The target was a DUF5062 domain-containing protein.

Target sequence: MKKLKNEQQLLKMAISVGETYAKNRGYDGFSQTMGQKEKVEIIYRLLVNDKLITALGNDSEDLLSMKHRLAVWIKNKLPANHALLK

Starting minibinder sequence: MNEANMTLREFRRWVRRRARRAGMSRRQLRRFLRNATRSVRSGSGTVEAYALTFRLFIEPPLRRRLQ

Every structure and binding outcome here was computed with a model, and none was measured in the lab.

The first mutant, T53S+F57W, changed the binder's third helix. Thr53 had rested against the target's Thr20 and Tyr21, and Phe57 against the target's Tyr21, Leu52 and Trp73. The pair was predicted to be a major setback, and the model could no longer place the binder reliably. Serine lacks threonine's methyl group and tryptophan is bulkier than phenylalanine, so a gap, a clash or both may have been responsible.

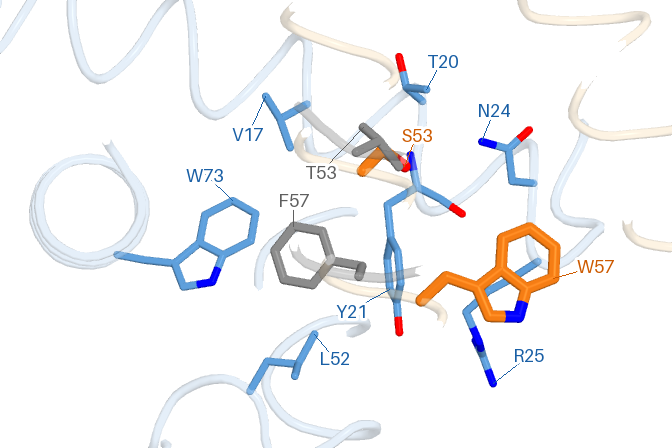
T53S+F57W near target Thr20, Tyr21 and Trp73, with old side chains in gray, new ones in orange and target residues in blue. Throughout, dashed lines are the polar contacts of just the one model drawn; the text goes by what most predictions agree on, which may be fewer bonds.

E48D+L56A shortened two side chains on the same helix. Glu48 had lain against target Met13 and hydrogen-bonded to target His82, while Leu56 met target Lys77. With these edits, the binder was expected to bind far less readily, and no trustworthy pose emerged. Aspartate keeps the charge but may not reach the histidine, and alanine gives up most of leucine's nonpolar surface. Either could explain the loss.

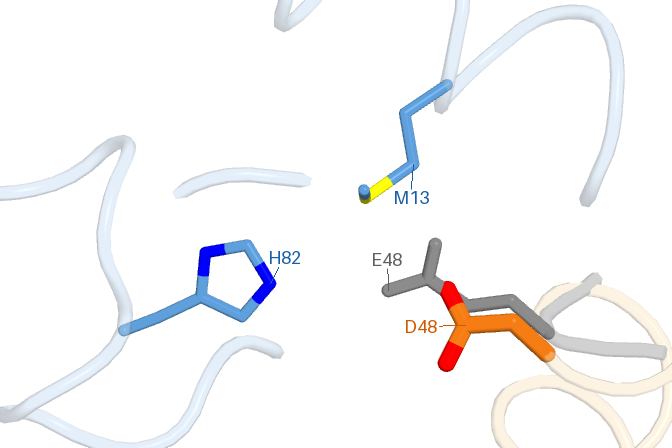
E48D beside target Met13 and His82.

E48Y changed only the glutamate that met the target's Met13 and His82. In terms of predicted binding, it was a long step backward from the parent, the best design so far. The binder's position became uncertain. A rigid, neutral ring probably could not stand in for a flexible chain tipped with a charged hydrogen-bond acceptor.

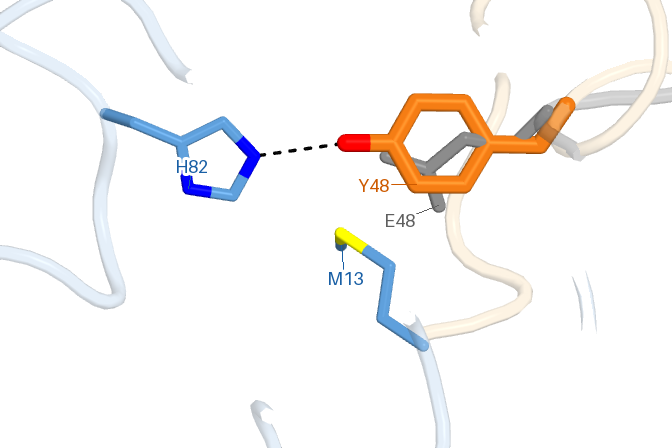
E48Y with target Met13 and His82.

A49W+I58N replaced two more residues of the third helix: Ala49, which sat against target Ser16 and Val17, and Ile58, which grazed target Asn24. Against the parent, this mutant lost heavily on computed binding and had no dependable pose. Alanine lets helices approach closely, so tryptophan may have wedged them apart, though the polar asparagine could also have contributed.

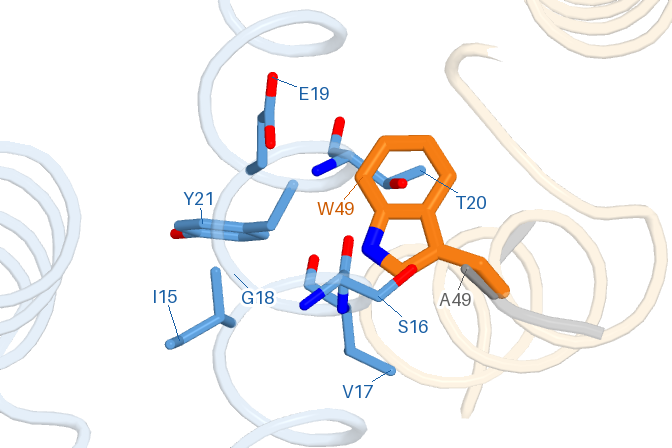
A49W laid onto the parent's pose, near target Ser16, Val17 and Thr20.

In L52W+T53D, the binder's Leu52 had been nestled among target Met13, Val17 and Leu78, with Thr53 next door on target Thr20 and Tyr21. The model suggested that this mutant may well bind far less tightly than the parent, and it found no convincing arrangement. Tryptophan could have overfilled the hydrophobic patch, or aspartate could have paid a price for burying its charge.

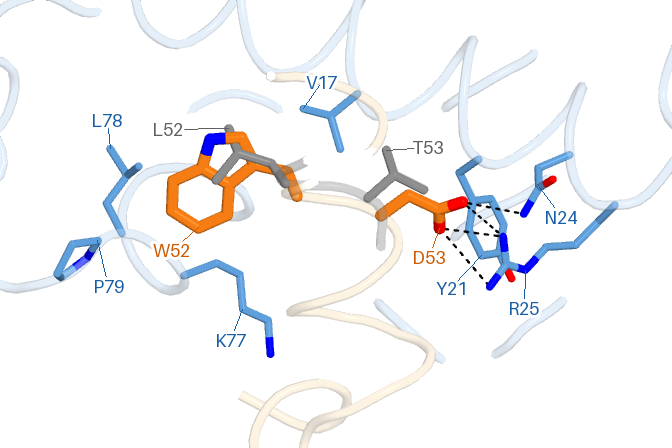
L52W+T53D among target Val17, Tyr21 and Leu78.

E48R+T53N reversed the charge that faced target Met13 and His82, and put an amide where threonine had met target Thr20 and Tyr21. Its modelled binding fell far short of the parent's, with no reliable contacts to inspect. Arginine cannot accept a hydrogen bond as glutamate does, and asparagine is more polar than threonine, so both edits were plausible culprits.

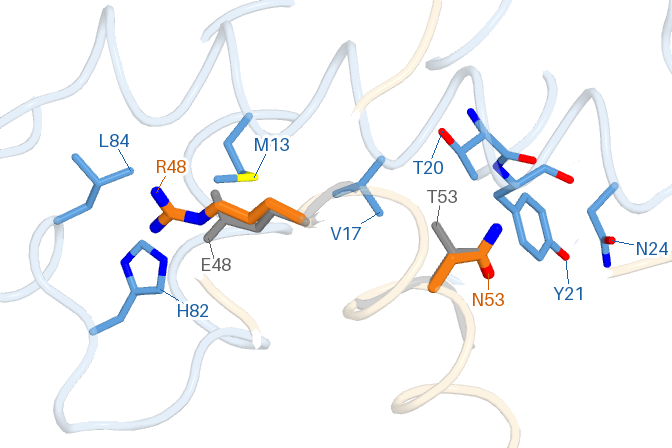
E48R+T53N overlaid on the parent's pose, with target Met13, Thr20, Tyr21 and His82.

L52I+F57W reshaped the leucine that touched target Met13, Val17 and Leu78, and enlarged the ring that touched target Tyr21, Leu52 and Trp73. The prediction was a severe setback, leaving the binding mode unresolved. Both replacements are hydrophobic, which suggested that shape mattered as well as greasiness for at least one of these sites.

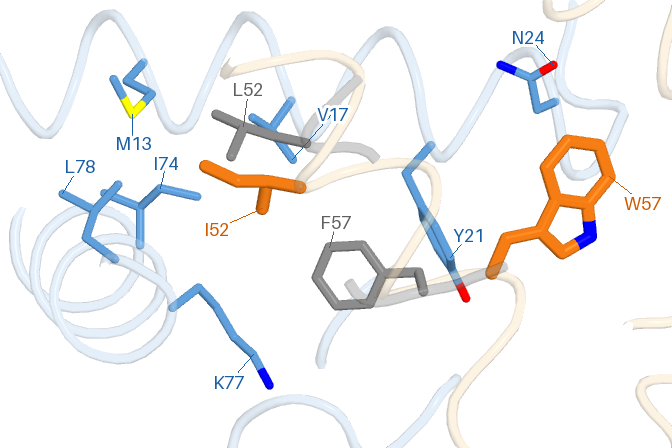
L52I+F57W near target Met13, Val17, Tyr21 and Leu78.

L52W+T53I added nonpolar bulk where the binder's Leu52 met target Met13, Val17 and Leu78, and where Thr53 met target Thr20 and Tyr21. The binder was now predicted to engage the target much less readily, and could not be positioned with confidence. Tryptophan at 52 had fared badly beside both a charged and a nonpolar neighbor, hinting at crowding, although it was never tested alone.

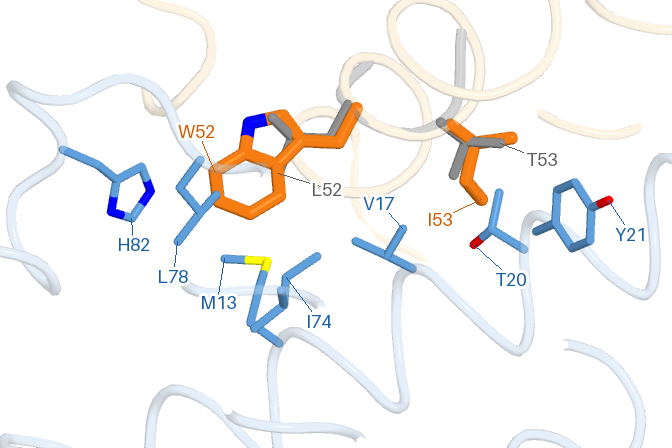
L52W+T53I superimposed on the parent's pose, with target Met13, Val17, Thr20 and Leu78.

S44A+Y50D altered a loop serine that brushed target Lys23 and a third-helix tyrosine that leaned on target Thr20. For computed binding, this was a step backward from the parent, and the pose was uncertain. Trading a broad ring for a short acid probably removed useful packing, but the loop edit's share could not be separated out.

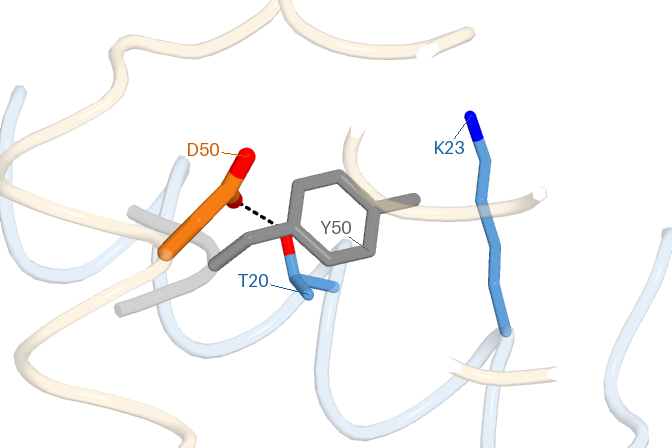
Y50D beside target Thr20 and Lys23.

F57K put a lysine in place of the ring lying against the target's Tyr21, Leu52 and Trp73. It lost to the parent by a wide margin in predicted binding, and no credible complex emerged. As a lone edit, it tied the loss to position 57. That aromatic, nonpolar corner of the target probably had little to offer a flexible, positively charged side chain.

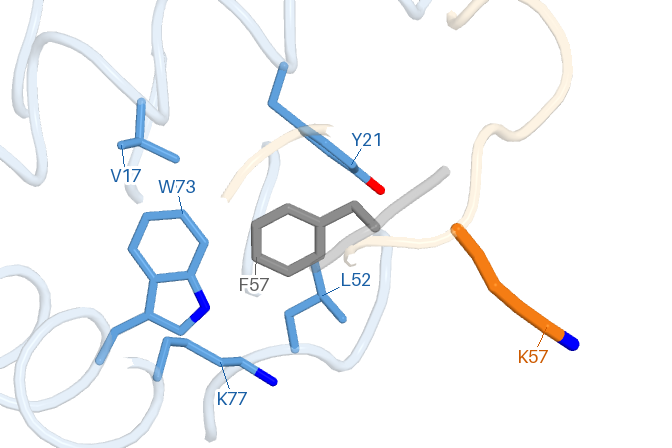
F57K among target Tyr21, Leu52 and Trp73.

L56I swapped the leucine resting on target Lys77 for its isomer. Taken alone, the edit was expected to make the binder hold more tightly than the parent. Ile56 still lay against Lys77, while the binder's Ala49 lost its contact with target Val17. Branching closer to the backbone may have suited the lysine's hydrocarbon stem, but the contacts did not explain the gain. This mutant became the parent.

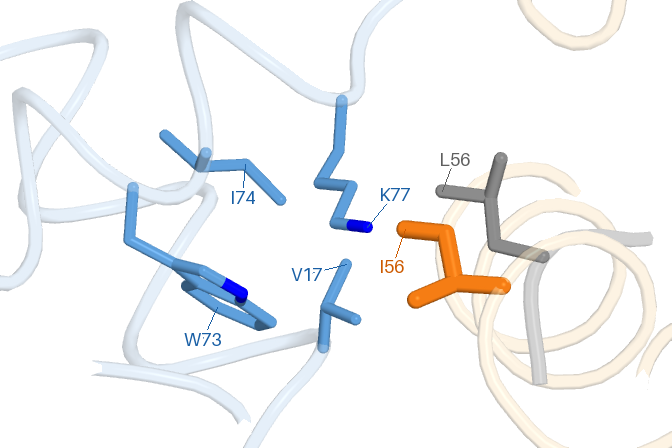
L56I with target Lys77, Trp73 and Ile74.

T53L+R55Y was built on that new parent. There, Thr53 touched target Thr20 and Tyr21 and hydrogen-bonded to the backbone of target Val17, while Arg55, on the same helix, only skimmed target Pro79. The mutant's predicted binding far outperformed the parent's.

Leu53 gave up the hydrogen bond but kept both packing partners and reached target Asn24. Tyr55 settled against Pro79, and the binder's Ala49 shifted from target Ser16 to Thr20. Leucine's longer nonpolar chain probably covered the target helix better, and aromatic rings often pair well with proline. These contacts could not apportion the credit, and both edits were carried forward.

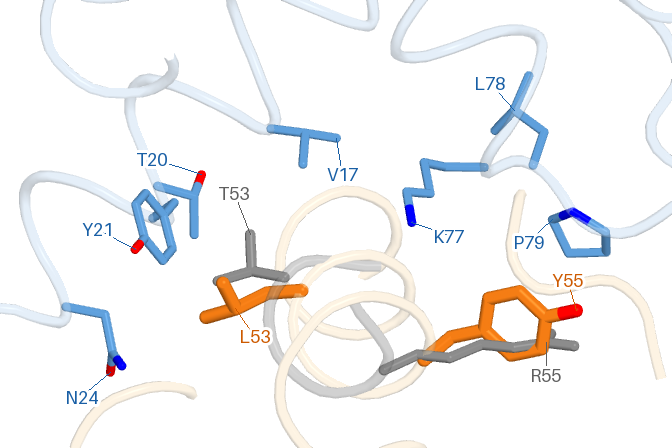
T53L+R55Y alongside target Thr20, Tyr21, Asn24 and Pro79.

E3D+F57V shortened Glu3, a loop residue near the binder's N-terminus that glanced off target Pro79, and shrank the side chain facing target Tyr21, Leu52 and Trp73. The model rated it a large setback. Asp3 made no lasting contact, and Val57 kept Tyr21 and Trp73 but no longer reached the target's Leu52. The binder's Glu48 and Leu52 also lost their packing on target Met13 and Leu78, respectively, although its Asn35 gained a hydrogen bond to target Asn24. Valine may have underfilled the site and let the helix shift, though E3D could have played a part.

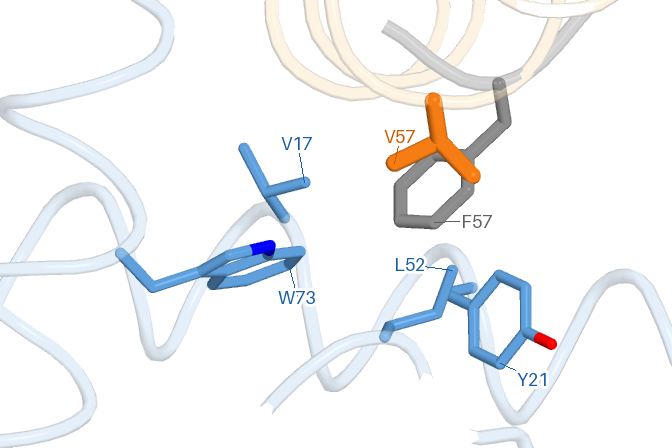
F57V near target Tyr21, Leu52 and Trp73.

E3Y+Y50Q added a ring where Glu3 brushed target Pro79 and removed one where Tyr50 rested on target Thr20. The binder was predicted to bind about as before. Tyr3 lay against target Pro79 and His82, whereas Gln50 kept only a faint touch on Thr20. A gain at one site may have offset a loss at the other, or neither mattered much. The parent stayed unchanged.

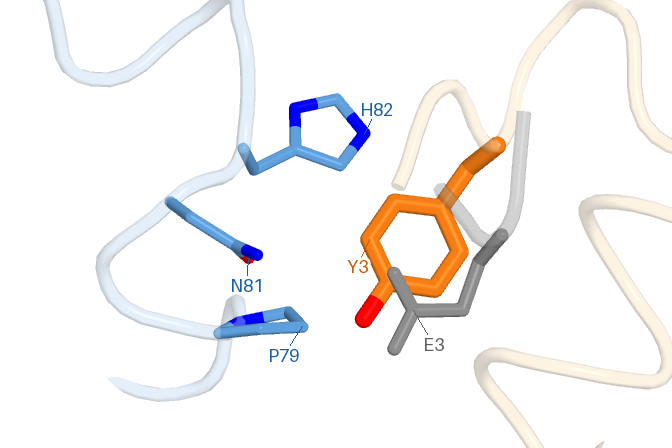
E3Y beside target Pro79, Asn81 and His82.

L53T+F57Y restored threonine where leucine spanned target Thr20, Tyr21 and Asn24, and added a hydroxyl to the ring contacting target Tyr21, Leu52 and Trp73. In modelled binding, it was a big step down from the parent. Thr53 held only Thr20. Tyr57 kept the ring's partners and added a hydrogen bond to Trp73, and the binder's Ala49 regained target Ser16. Reduced coverage at 53 seemed a likely cause, though burying a hydroxyl at 57 could also have been costly. An extra hydrogen bond was no guarantee of a better design.

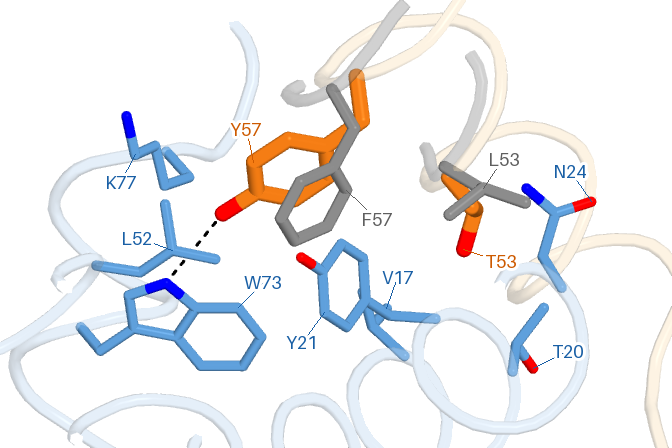
L53T+F57Y with target Thr20, Tyr21, Asn24 and Trp73.

E3L+V40I replaced the loop glutamate at the edge of target Pro79 and a second-helix valine that had no consistent target contact. Against the parent, it won on predicted binding. Leu3 still only grazed Pro79 and Ile40 made no steady contact, so the interface offered no clear explanation. An effect on the binder's own fold was possible, and both edits were kept.

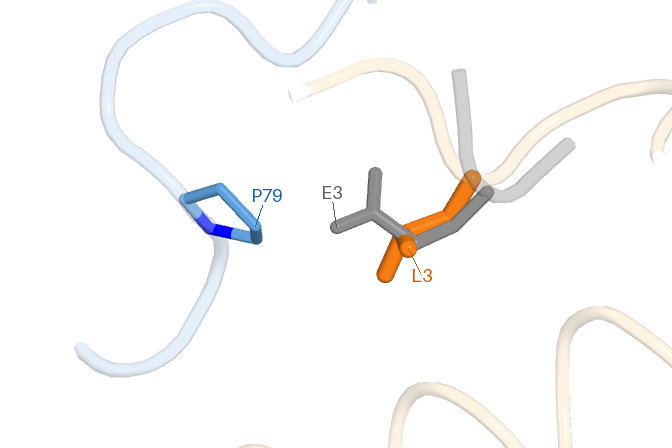
E3L next to target Pro79.

The best design overall was therefore E3L+V40I+T53L+R55Y+L56I, which had a confidently modelled interface and was predicted to bind far better than the starting design.

Final sequence: MNLANMTLREFRRWVRRRARRAGMSRRQLRRFLRNATRSIRSGSGTVEAYALLFYIFIEPPLRRRLQ

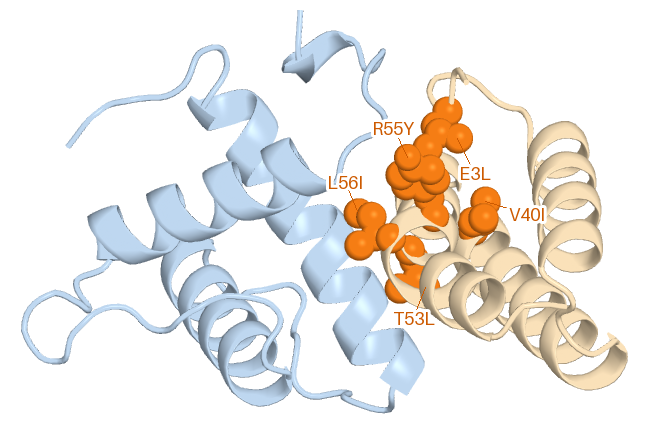
The final complex, with the target in pale blue, the binder in pale orange and the side chains changed from the start as orange spheres.

For this target, the predictions favored a largely nonpolar face on the binder's third helix. They favored leucine at 52 against target Met13, Val17 and Leu78, leucine at 53 across target Thr20, Tyr21 and Asn24, and phenylalanine at 57 against target Tyr21, Leu52 and Trp73. Around these, the preferred design had glutamate at 48 to hydrogen-bond with target His82, isoleucine at 56 on target Lys77, a small alanine at 49, and tyrosines at 50 and 55 on target Thr20 and Pro79, respectively.

The clearest things to avoid, from single edits, were tyrosine at 48 and lysine at 57. Paired edits also argued, less directly, against tryptophan at 49, 52 or 57, small or polar residues at 53, and aspartate at 50. Every mutant that replaced the binder's Glu48 or Phe57 was predicted to bind far worse, so the predictions favored keeping those two and refining the nonpolar fit between them.